Scientist: The target is the sensory transduction protein LytR from Bacteroides ovatus: MTTAPKLEQLLEYLGGAVPTPHYRERFLVSRKDEYITIEVQNVCFIHSQQNITRLYLTDGTSATIPYTLDQLEKEMNPASFFRANRQHMIQVRHIKKVSNWFNYKLKVEMNGYPQEEILISREKAATFKKWLDK

The starting binder is a nanobody, numbered sequentially along its chain: DVQLVESGGGLVQPGGSLRLSCAASGDLSGIVAIGWYRQAPGKQRELVATIILGIRKLYADSVKGRFTISRDNAKNTVYLQMNSLRPEDTAVYYCNAIKSTDGGSEDDYWGQGTLVTVSS

The predicted pose of the binder on its target:
């Protein structure tokens, strides 16, 4: 038996696995009578209502997935994905613009989805802006 | 098209049980989720339980531990076993299916609903 590393390092190695290389890379989704894979770079944003979660894709299509936003927040690369609010997770590469909004909120427009209203609360606005400026 | 027909609603005393059935027919290809919603008088329709991609069962917090969703693939039927019923479970219960389309969108299909009344 070898000398164990610091407990903190061991827990990170065993429980959190390698810190970055195992973020989710793709989703298996159903299209009528077949399954296809969706690479995460093609996910524009993820929307959840009553825990029914849908991917919205860069090609304008969507797909239901069996995961919650809370689960996905742990699986998606935080350098690329941000939990905008209870109903939305967004990917930085597909943000078209960010605007000031009523009551010190921010409004995020995603490429190809101008009709989707994605708001960042006053409380999250500073964190979101710092996240964008990296 | 998908047709959904609910049955099994009725009047039950608090603490009682009911089993709802949703019979699905028509073109069942592409169903990605099937389950139950409910609407009480004066309230918004809310999710009760659903099965997503045949893999994940989701339950509303208010029904966890009391309600169980299941399916019988041979009969194309989804069941909602409702135990320990409370007056606040009184609602019209609707079967819902989400079906993917050829164009990459998803459509909702709804049944007509079955009334569940929990009262002494």
């Amino acid at each position: 038996m070898t000398t164990a590393p610091k407990l903190e390092q061991l827990l990170e190695y065993l429980g959190g696995a390698v810190p970055t290389p195992h973020y989710r890379e793709r989703f298996l989704v159903s299209r009528k009578d077949e399954y296809i894979t969706i690479e995460v770079q093609n996910v524009c944003f993820i929307h959840s209502q009553q825990n029914i979660t849908r991917l919205y894709l860069t090609d304008g299509t969507s797909a239901t997935i069996p995961y919650t936003l809370d689960q996905l927040e742990k699986e998606m690369n935080p350098a690329s994905f941000f939990r905008a609010n209870r109903q939305h997770m967004i990917q930085v590469r597909h943000i078209k613009k960010v605007s000031n909004w009523f009551n010190y909120k921010l409004k995020v427009e995603m490429n190809g989805y101008p009709q989707e209203e994605i708001l960042i609360s006053r409380e999250k606005a500073a964190t979101f802006k710092k996240w964008l400026d990296k | 098209d998908v047709q959904l027909v609910e049955s099994g609603g009725g009047l039950v005393q608090p603490g009682g049980s009911l089993r709802l059935s949703c019979a699905a027919s028509g073109d069942l290809s592409g169903i990605v989720a099937i389950g139950w919603y409910r609407q009480a008088p004066g309230k918004q329709r809310e999710l009760v339980a659903t099965i997503i991609l045949g893999i994940r069962k989701l339950y509303a917090d208010s029904v966890k531990g009391r309600f169980t969703i299941s399916r019988d693939n041979a009969k194309n039927t989804v069941y909602l076993q409702m135990n320990s019923l409370r007056p606040e479970d009184t609602a019209v219960y609707y079967c819902n299916a989400i079906k993917s389309t050829d164009g990459g969108s998803e459509d909702d299909y709804w049944g007509q609903g079955t009334l569940v009344t929990v009262s002494s």

Where is the site?

Colleague: It covers LytR strands and loops at Val29 to Glu34, Gln50 to Arg54 and Thr61 to Thr68. All structures and binding changes here are computed predictions, not measurements.

Scientist: What does Gly104→Val do in the binder's CDR3?

Colleague: Predicted affinity is lower, so the starting design stays. Neither version can be placed reliably on LytR, so contacts offer no explanation.

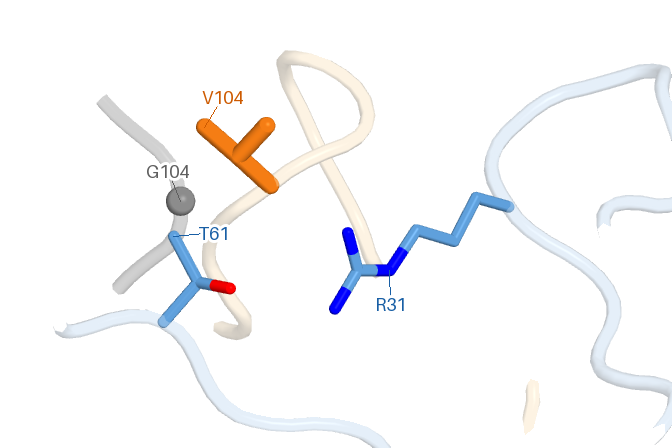
Gly104→Val near target Arg31 and Thr61, with the old side chain gray, the new one orange and target residues blue. The close-ups each come from a single predicted structure, whose polar contacts are dashed; the text follows the consensus of the predictions, so the two can differ.

Scientist: And Ser29→Phe/Leu58→Val, in CDR1 and CDR2?

Colleague: Predicted affinity is higher, making this the best design so far. The binder now has a credible placement, with Phe29 against target Lys32 and Asp33, and Val58 against target Asn51. The aromatic ring may suit the lysine's hydrocarbon stem, but neither mutation can be credited alone.

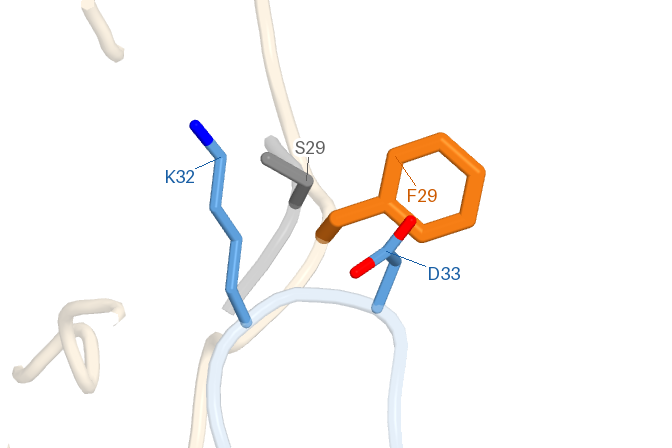
Ser29→Phe beside target Lys32 and Asp33.

Scientist: Building on that pair, what about Leu53→Val in CDR2?

Colleague: It lowers predicted affinity, so leucine stays. Leu53 rests on target Ile65 and Pro66, whereas with valine the placement becomes uncertain. The shorter side chain may fail to reach that hydrophobic patch.

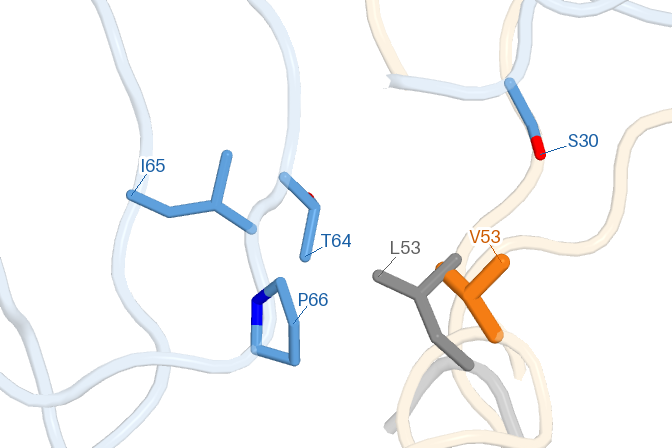
Leu53→Val with target Ser30, Thr64, Ile65 and Pro66.

Scientist: How does Glu106→Tyr in CDR3 fare?

Colleague: Predicted affinity is far lower, and the mutation is dropped. Glu106 forms a salt bridge with target Arg54, lies against Ala63 and Thr64, and hydrogen-bonds to Thr64's side chain and backbone. The tyrosine variant has no dependable placement, probably because a bulky neutral ring cannot replace that carboxylate network.

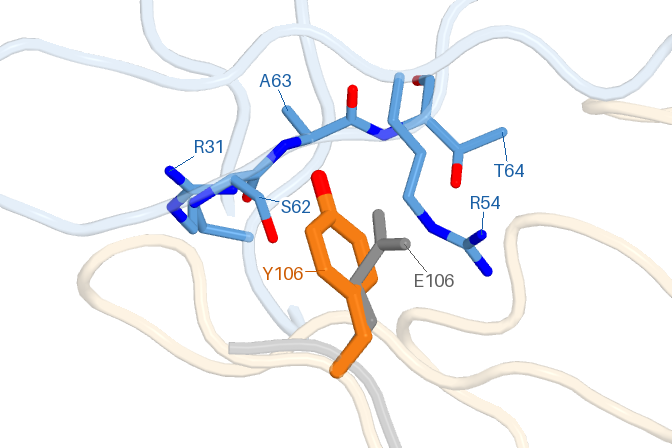
Glu106→Tyr laid onto the earlier design's pose, near target Arg54, Ala63 and Thr64.

Scientist: What about Arg56→Val in CDR2?

Colleague: That also gives much lower predicted affinity, so arginine stays. Arg56 hydrogen-bonds to the backbone of target Asn51 and leans on Pro66. Valine has neither the reach nor a side-chain donor, which may explain why no clear complex emerges.

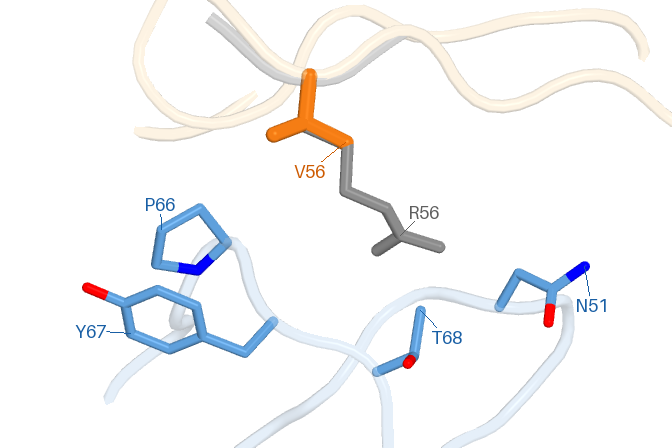
Arg56→Val laid onto the earlier design's pose, near target Asn51 and Pro66.

Scientist: And Val32→Ile/Ile55→Tyr, in CDR1 and CDR2?

Colleague: Predicted affinity is far lower, and neither is kept. Binder Val32 contacts target Thr64, and binder Ile55 contacts target Pro66. Enlarging both leaves the placement unresolved. Crowding is plausible, though either mutation could be responsible.

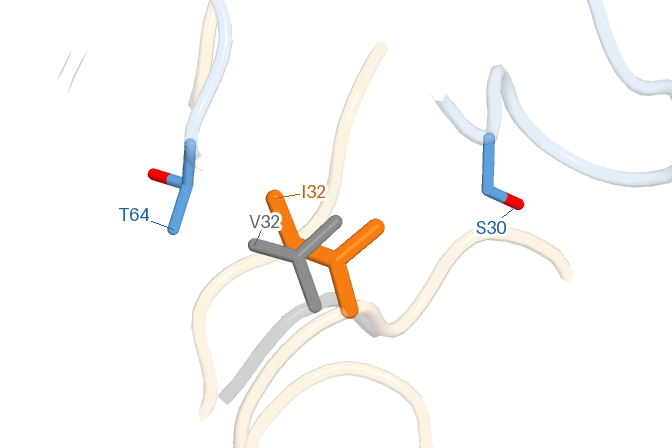
Val32→Ile with target Ser30 and Thr64.

Scientist: What happens with Glu106→Asn?

Colleague: Predicted affinity is much lower, so glutamate remains. Asparagine can form hydrogen bonds, but it is shorter and uncharged, and the binder has no reliable placement. Together with the tyrosine result, this suggests that target Arg54 and Thr64 call for glutamate's charge and reach.

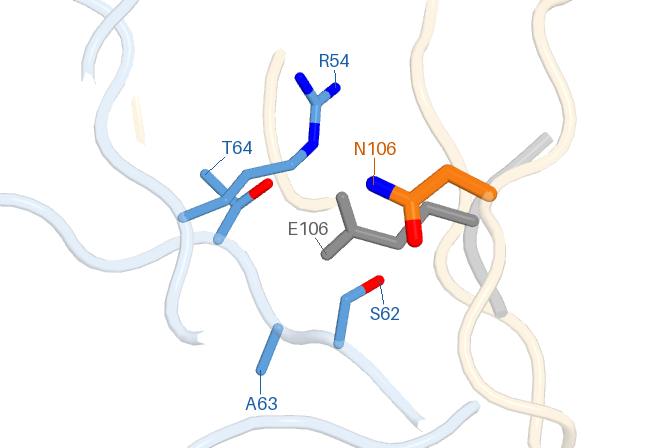
Glu106→Asn laid onto the earlier design's pose, near target Arg54 and Thr64.

Scientist: How about Ile52→Thr in the binder's CDR2?

Colleague: This variant is set aside with far lower predicted affinity. Binder Ile52 nestles against the target's own Ile52 and Pro66. With threonine the complex is uncertain, presumably because a smaller, polar group covers that nonpolar surface poorly.

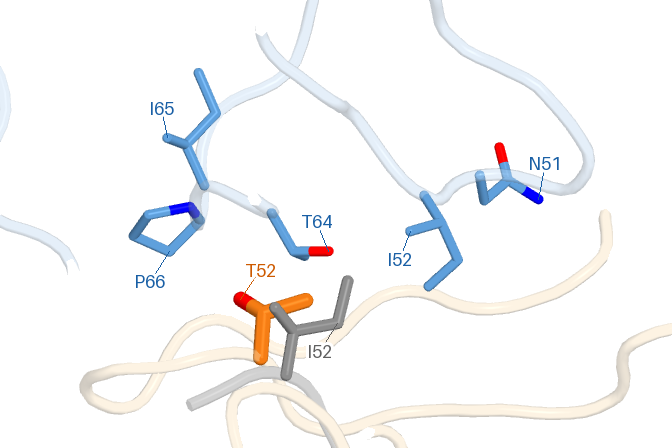
Binder Ile52→Thr with target Asn51, Ile52 and Pro66.

Scientist: And Ile98→Leu in CDR3?

Colleague: Predicted affinity is higher, so Leu98 joins the best design so far. Both side chains only graze target Arg54 and Thr64. Elsewhere, binder Arg56 gains a hydrogen bond to target Asn51, while the backbone of binder Leu47 loses one to target Gln50. These contacts do not clearly explain the gain.

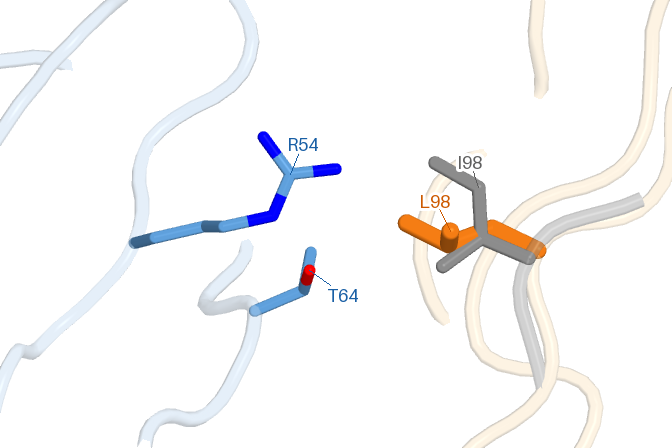
Ile98→Leu with target Arg54 and Thr64.

Scientist: What does Asp102→Leu do in that loop?

Colleague: It gives higher predicted affinity and is carried forward. Aspartate hardly meets target Lys32, whereas leucine settles against Lys32 and Glu34. It may cover their hydrocarbon stems while removing repulsion from Glu34. Binder Ile55 also gains contact with target Pro66, and binder Ser100 gains a backbone-to-backbone hydrogen bond with target Lys32.

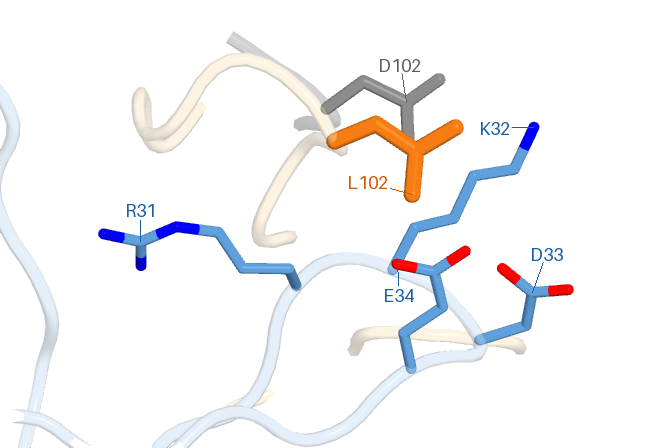
Asp102→Leu with target Arg31, Lys32, Asp33 and Glu34.

Scientist: What about Gly30→Pro/Ser100→Thr, in CDR1 and CDR3?

Colleague: Predicted affinity is far lower, and both are discarded. Binder Gly30 shares a backbone hydrogen bond with target Lys32, while binder Ser100 bonds to target Ser30's side chain and the backbones of Ser30 and Lys32. The variant cannot be placed with confidence. Proline restricts the backbone and lacks an amide hydrogen, and threonine adds a methyl group, so either could disturb this network.

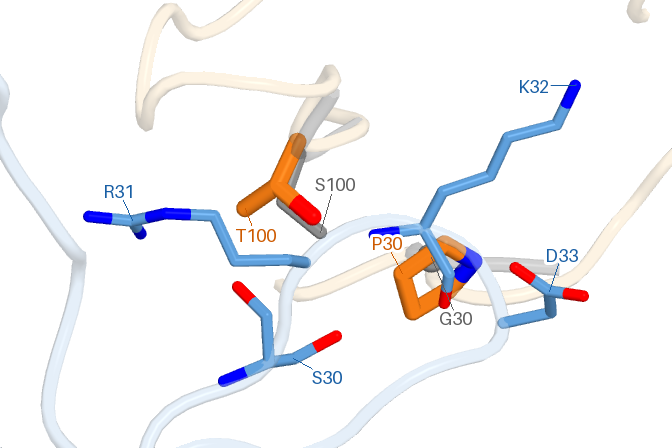
Gly30→Pro/Ser100→Thr laid onto the earlier design's pose, near target Ser30 and Lys32.

Scientist: And Leu53→Thr?

Colleague: Threonine lowers predicted affinity and is not kept. Leucine's packing against target Ile65 and Pro66 gives way to marginal contact with Thr64 and Pro66. Binder Arg56 gains contact with Pro66, but binder Ser100 loses a hydrogen bond to target Ser30. Like valine, threonine seems too short here.

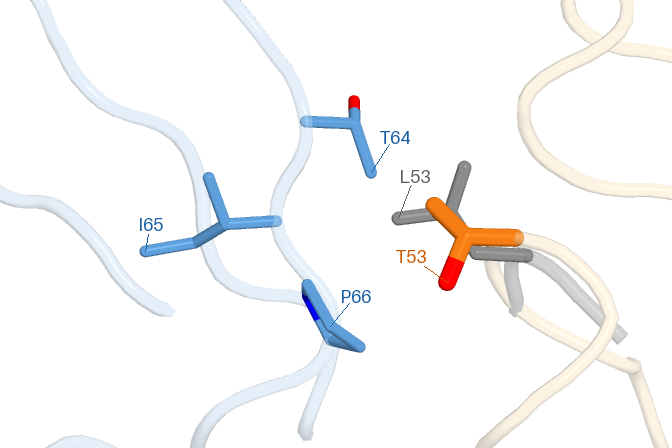
Leu53→Thr with target Thr64, Ile65 and Pro66.

Scientist: How does Arg56→Gly/Gly104→Asp fare?

Colleague: The pair has much lower predicted affinity and is dropped. Beforehand, Arg56 hydrogen-bonds to target Asn51's side chain and backbone, and Gly104 pairs its backbone with that of target Ser62. Afterward the placement is uncertain. Losing arginine's donors, glycine's flexibility at 104, or both could account for it.

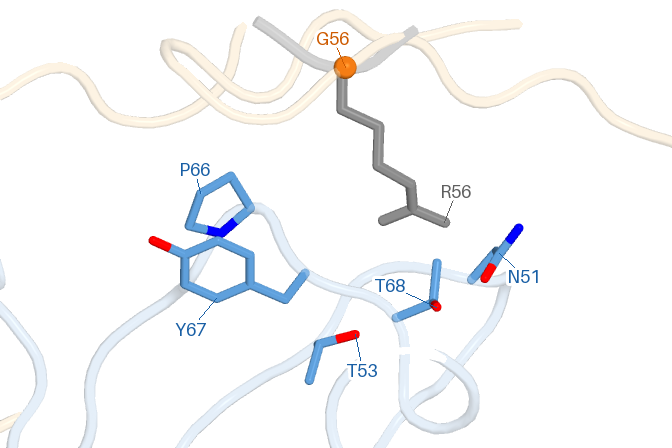
Arg56→Gly laid onto the earlier design's pose, near target Asn51 and Pro66.

Scientist: What about Gly103→Ser in CDR3?

Colleague: Predicted affinity is essentially unchanged, and glycine stays. Either residue merely brushes target Thr61, so the added hydroxyl appears to contribute little.

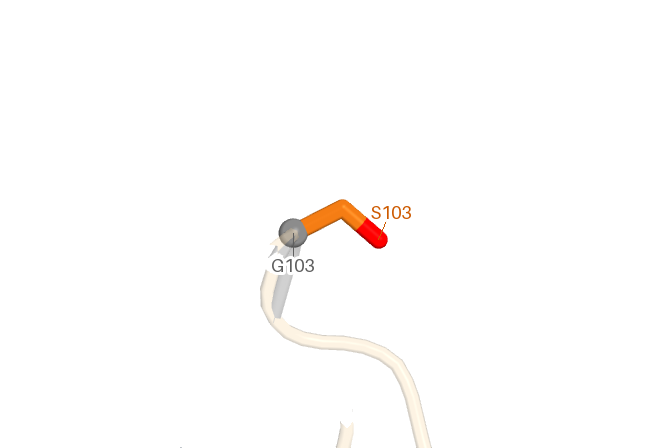
Gly103→Ser, with no target residue close enough to be drawn.

Scientist: And Gly30→Asn/Leu102→Pro?

Colleague: Predicted affinity is far lower, so neither is retained. Gly30's backbone bond to target Lys32 and Leu102's packing against target Lys32 and Glu34 give way to an unresolved complex. Asparagine might crowd the close backbone approach, or proline might reshape CDR3, but their effects cannot be separated.

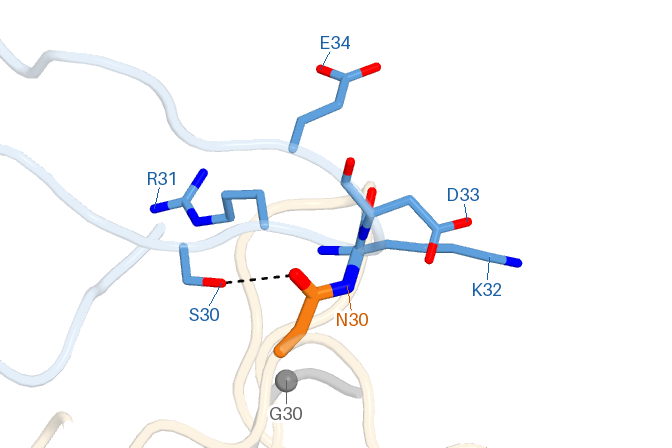
Gly30→Asn with target Ser30 through Glu34.

Scientist: What does Leu53→Tyr do?

Colleague: Predicted affinity is higher, and tyrosine is kept. Where leucine contacts target Ile65 and Pro66, tyrosine lies against Ser30 and Pro66 and hydrogen-bonds to the backbones of Ser30 and Thr64. Its ring seems to preserve packing while carrying a hydroxyl farther than threonine can. Binder Arg56 gains contact with target Pro66, although binder Val32 and Ile55 lose theirs with Thr64 and Pro66, respectively.

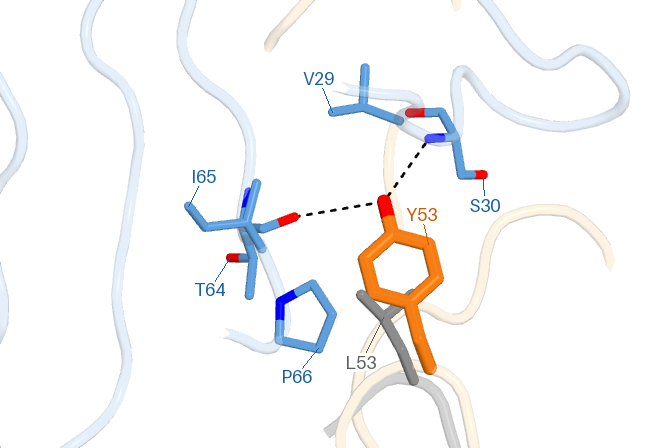
Leu53→Tyr with target Ser30, Thr64, Ile65 and Pro66.

Scientist: Which design is best overall?

Colleague: The one carrying Ser29→Phe/Leu53→Tyr/Leu58→Val/Ile98→Leu/Asp102→Leu. Its predicted affinity is far higher than the starting design's, and its interface is modelled with confidence. Its sequence is: DVQLVESGGGLVQPGGSLRLSCAASGDLFGIVAIGWYRQAPGKQRELVATIIYGIRKVYADSVKGRFTISRDNAKNTVYLQMNSLRPEDTAVYYCNALKSTLGGSEDDYWGQGTLVTVSS

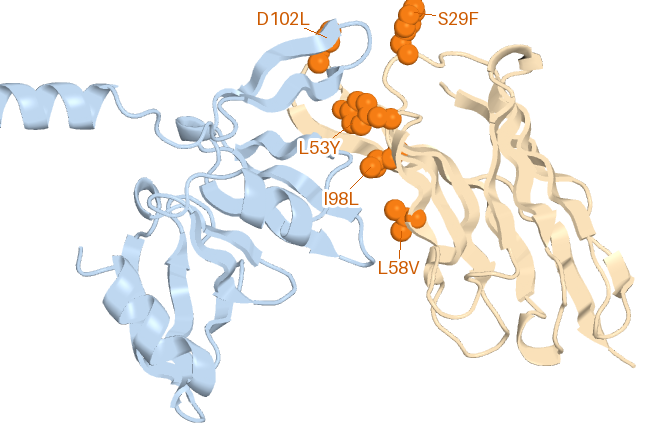
The whole final complex, with the target pale blue, the binder pale orange and side chains that differ from the start as orange spheres.

Scientist: So what does LytR want from a binder?

Colleague: The predictions favor two long polar anchors: Glu106 at target Arg54 and Thr64, and Arg56 at target Asn51. Around target Pro66, they favor hydrophobic Ile52 and a large residue at binder position 53, with tyrosine best among those tried, probably because it also reaches the target backbone.

Beside target Lys32, they favor nonpolar bulk, from Leu102 and possibly Phe29, whose benefit is seen only together with Val58. Leucine is preferred at 98 for unclear reasons. The binder's small Gly30, Ser100 and Gly104 bond to the target backbone and look worth preserving, although 30 and 100 change only in paired mutations.

The predictions disfavor replacing the charged anchors with neutral residues, shortening the side chains at 52 or 53 and, more tentatively, adding bulk or proline where the two backbones meet.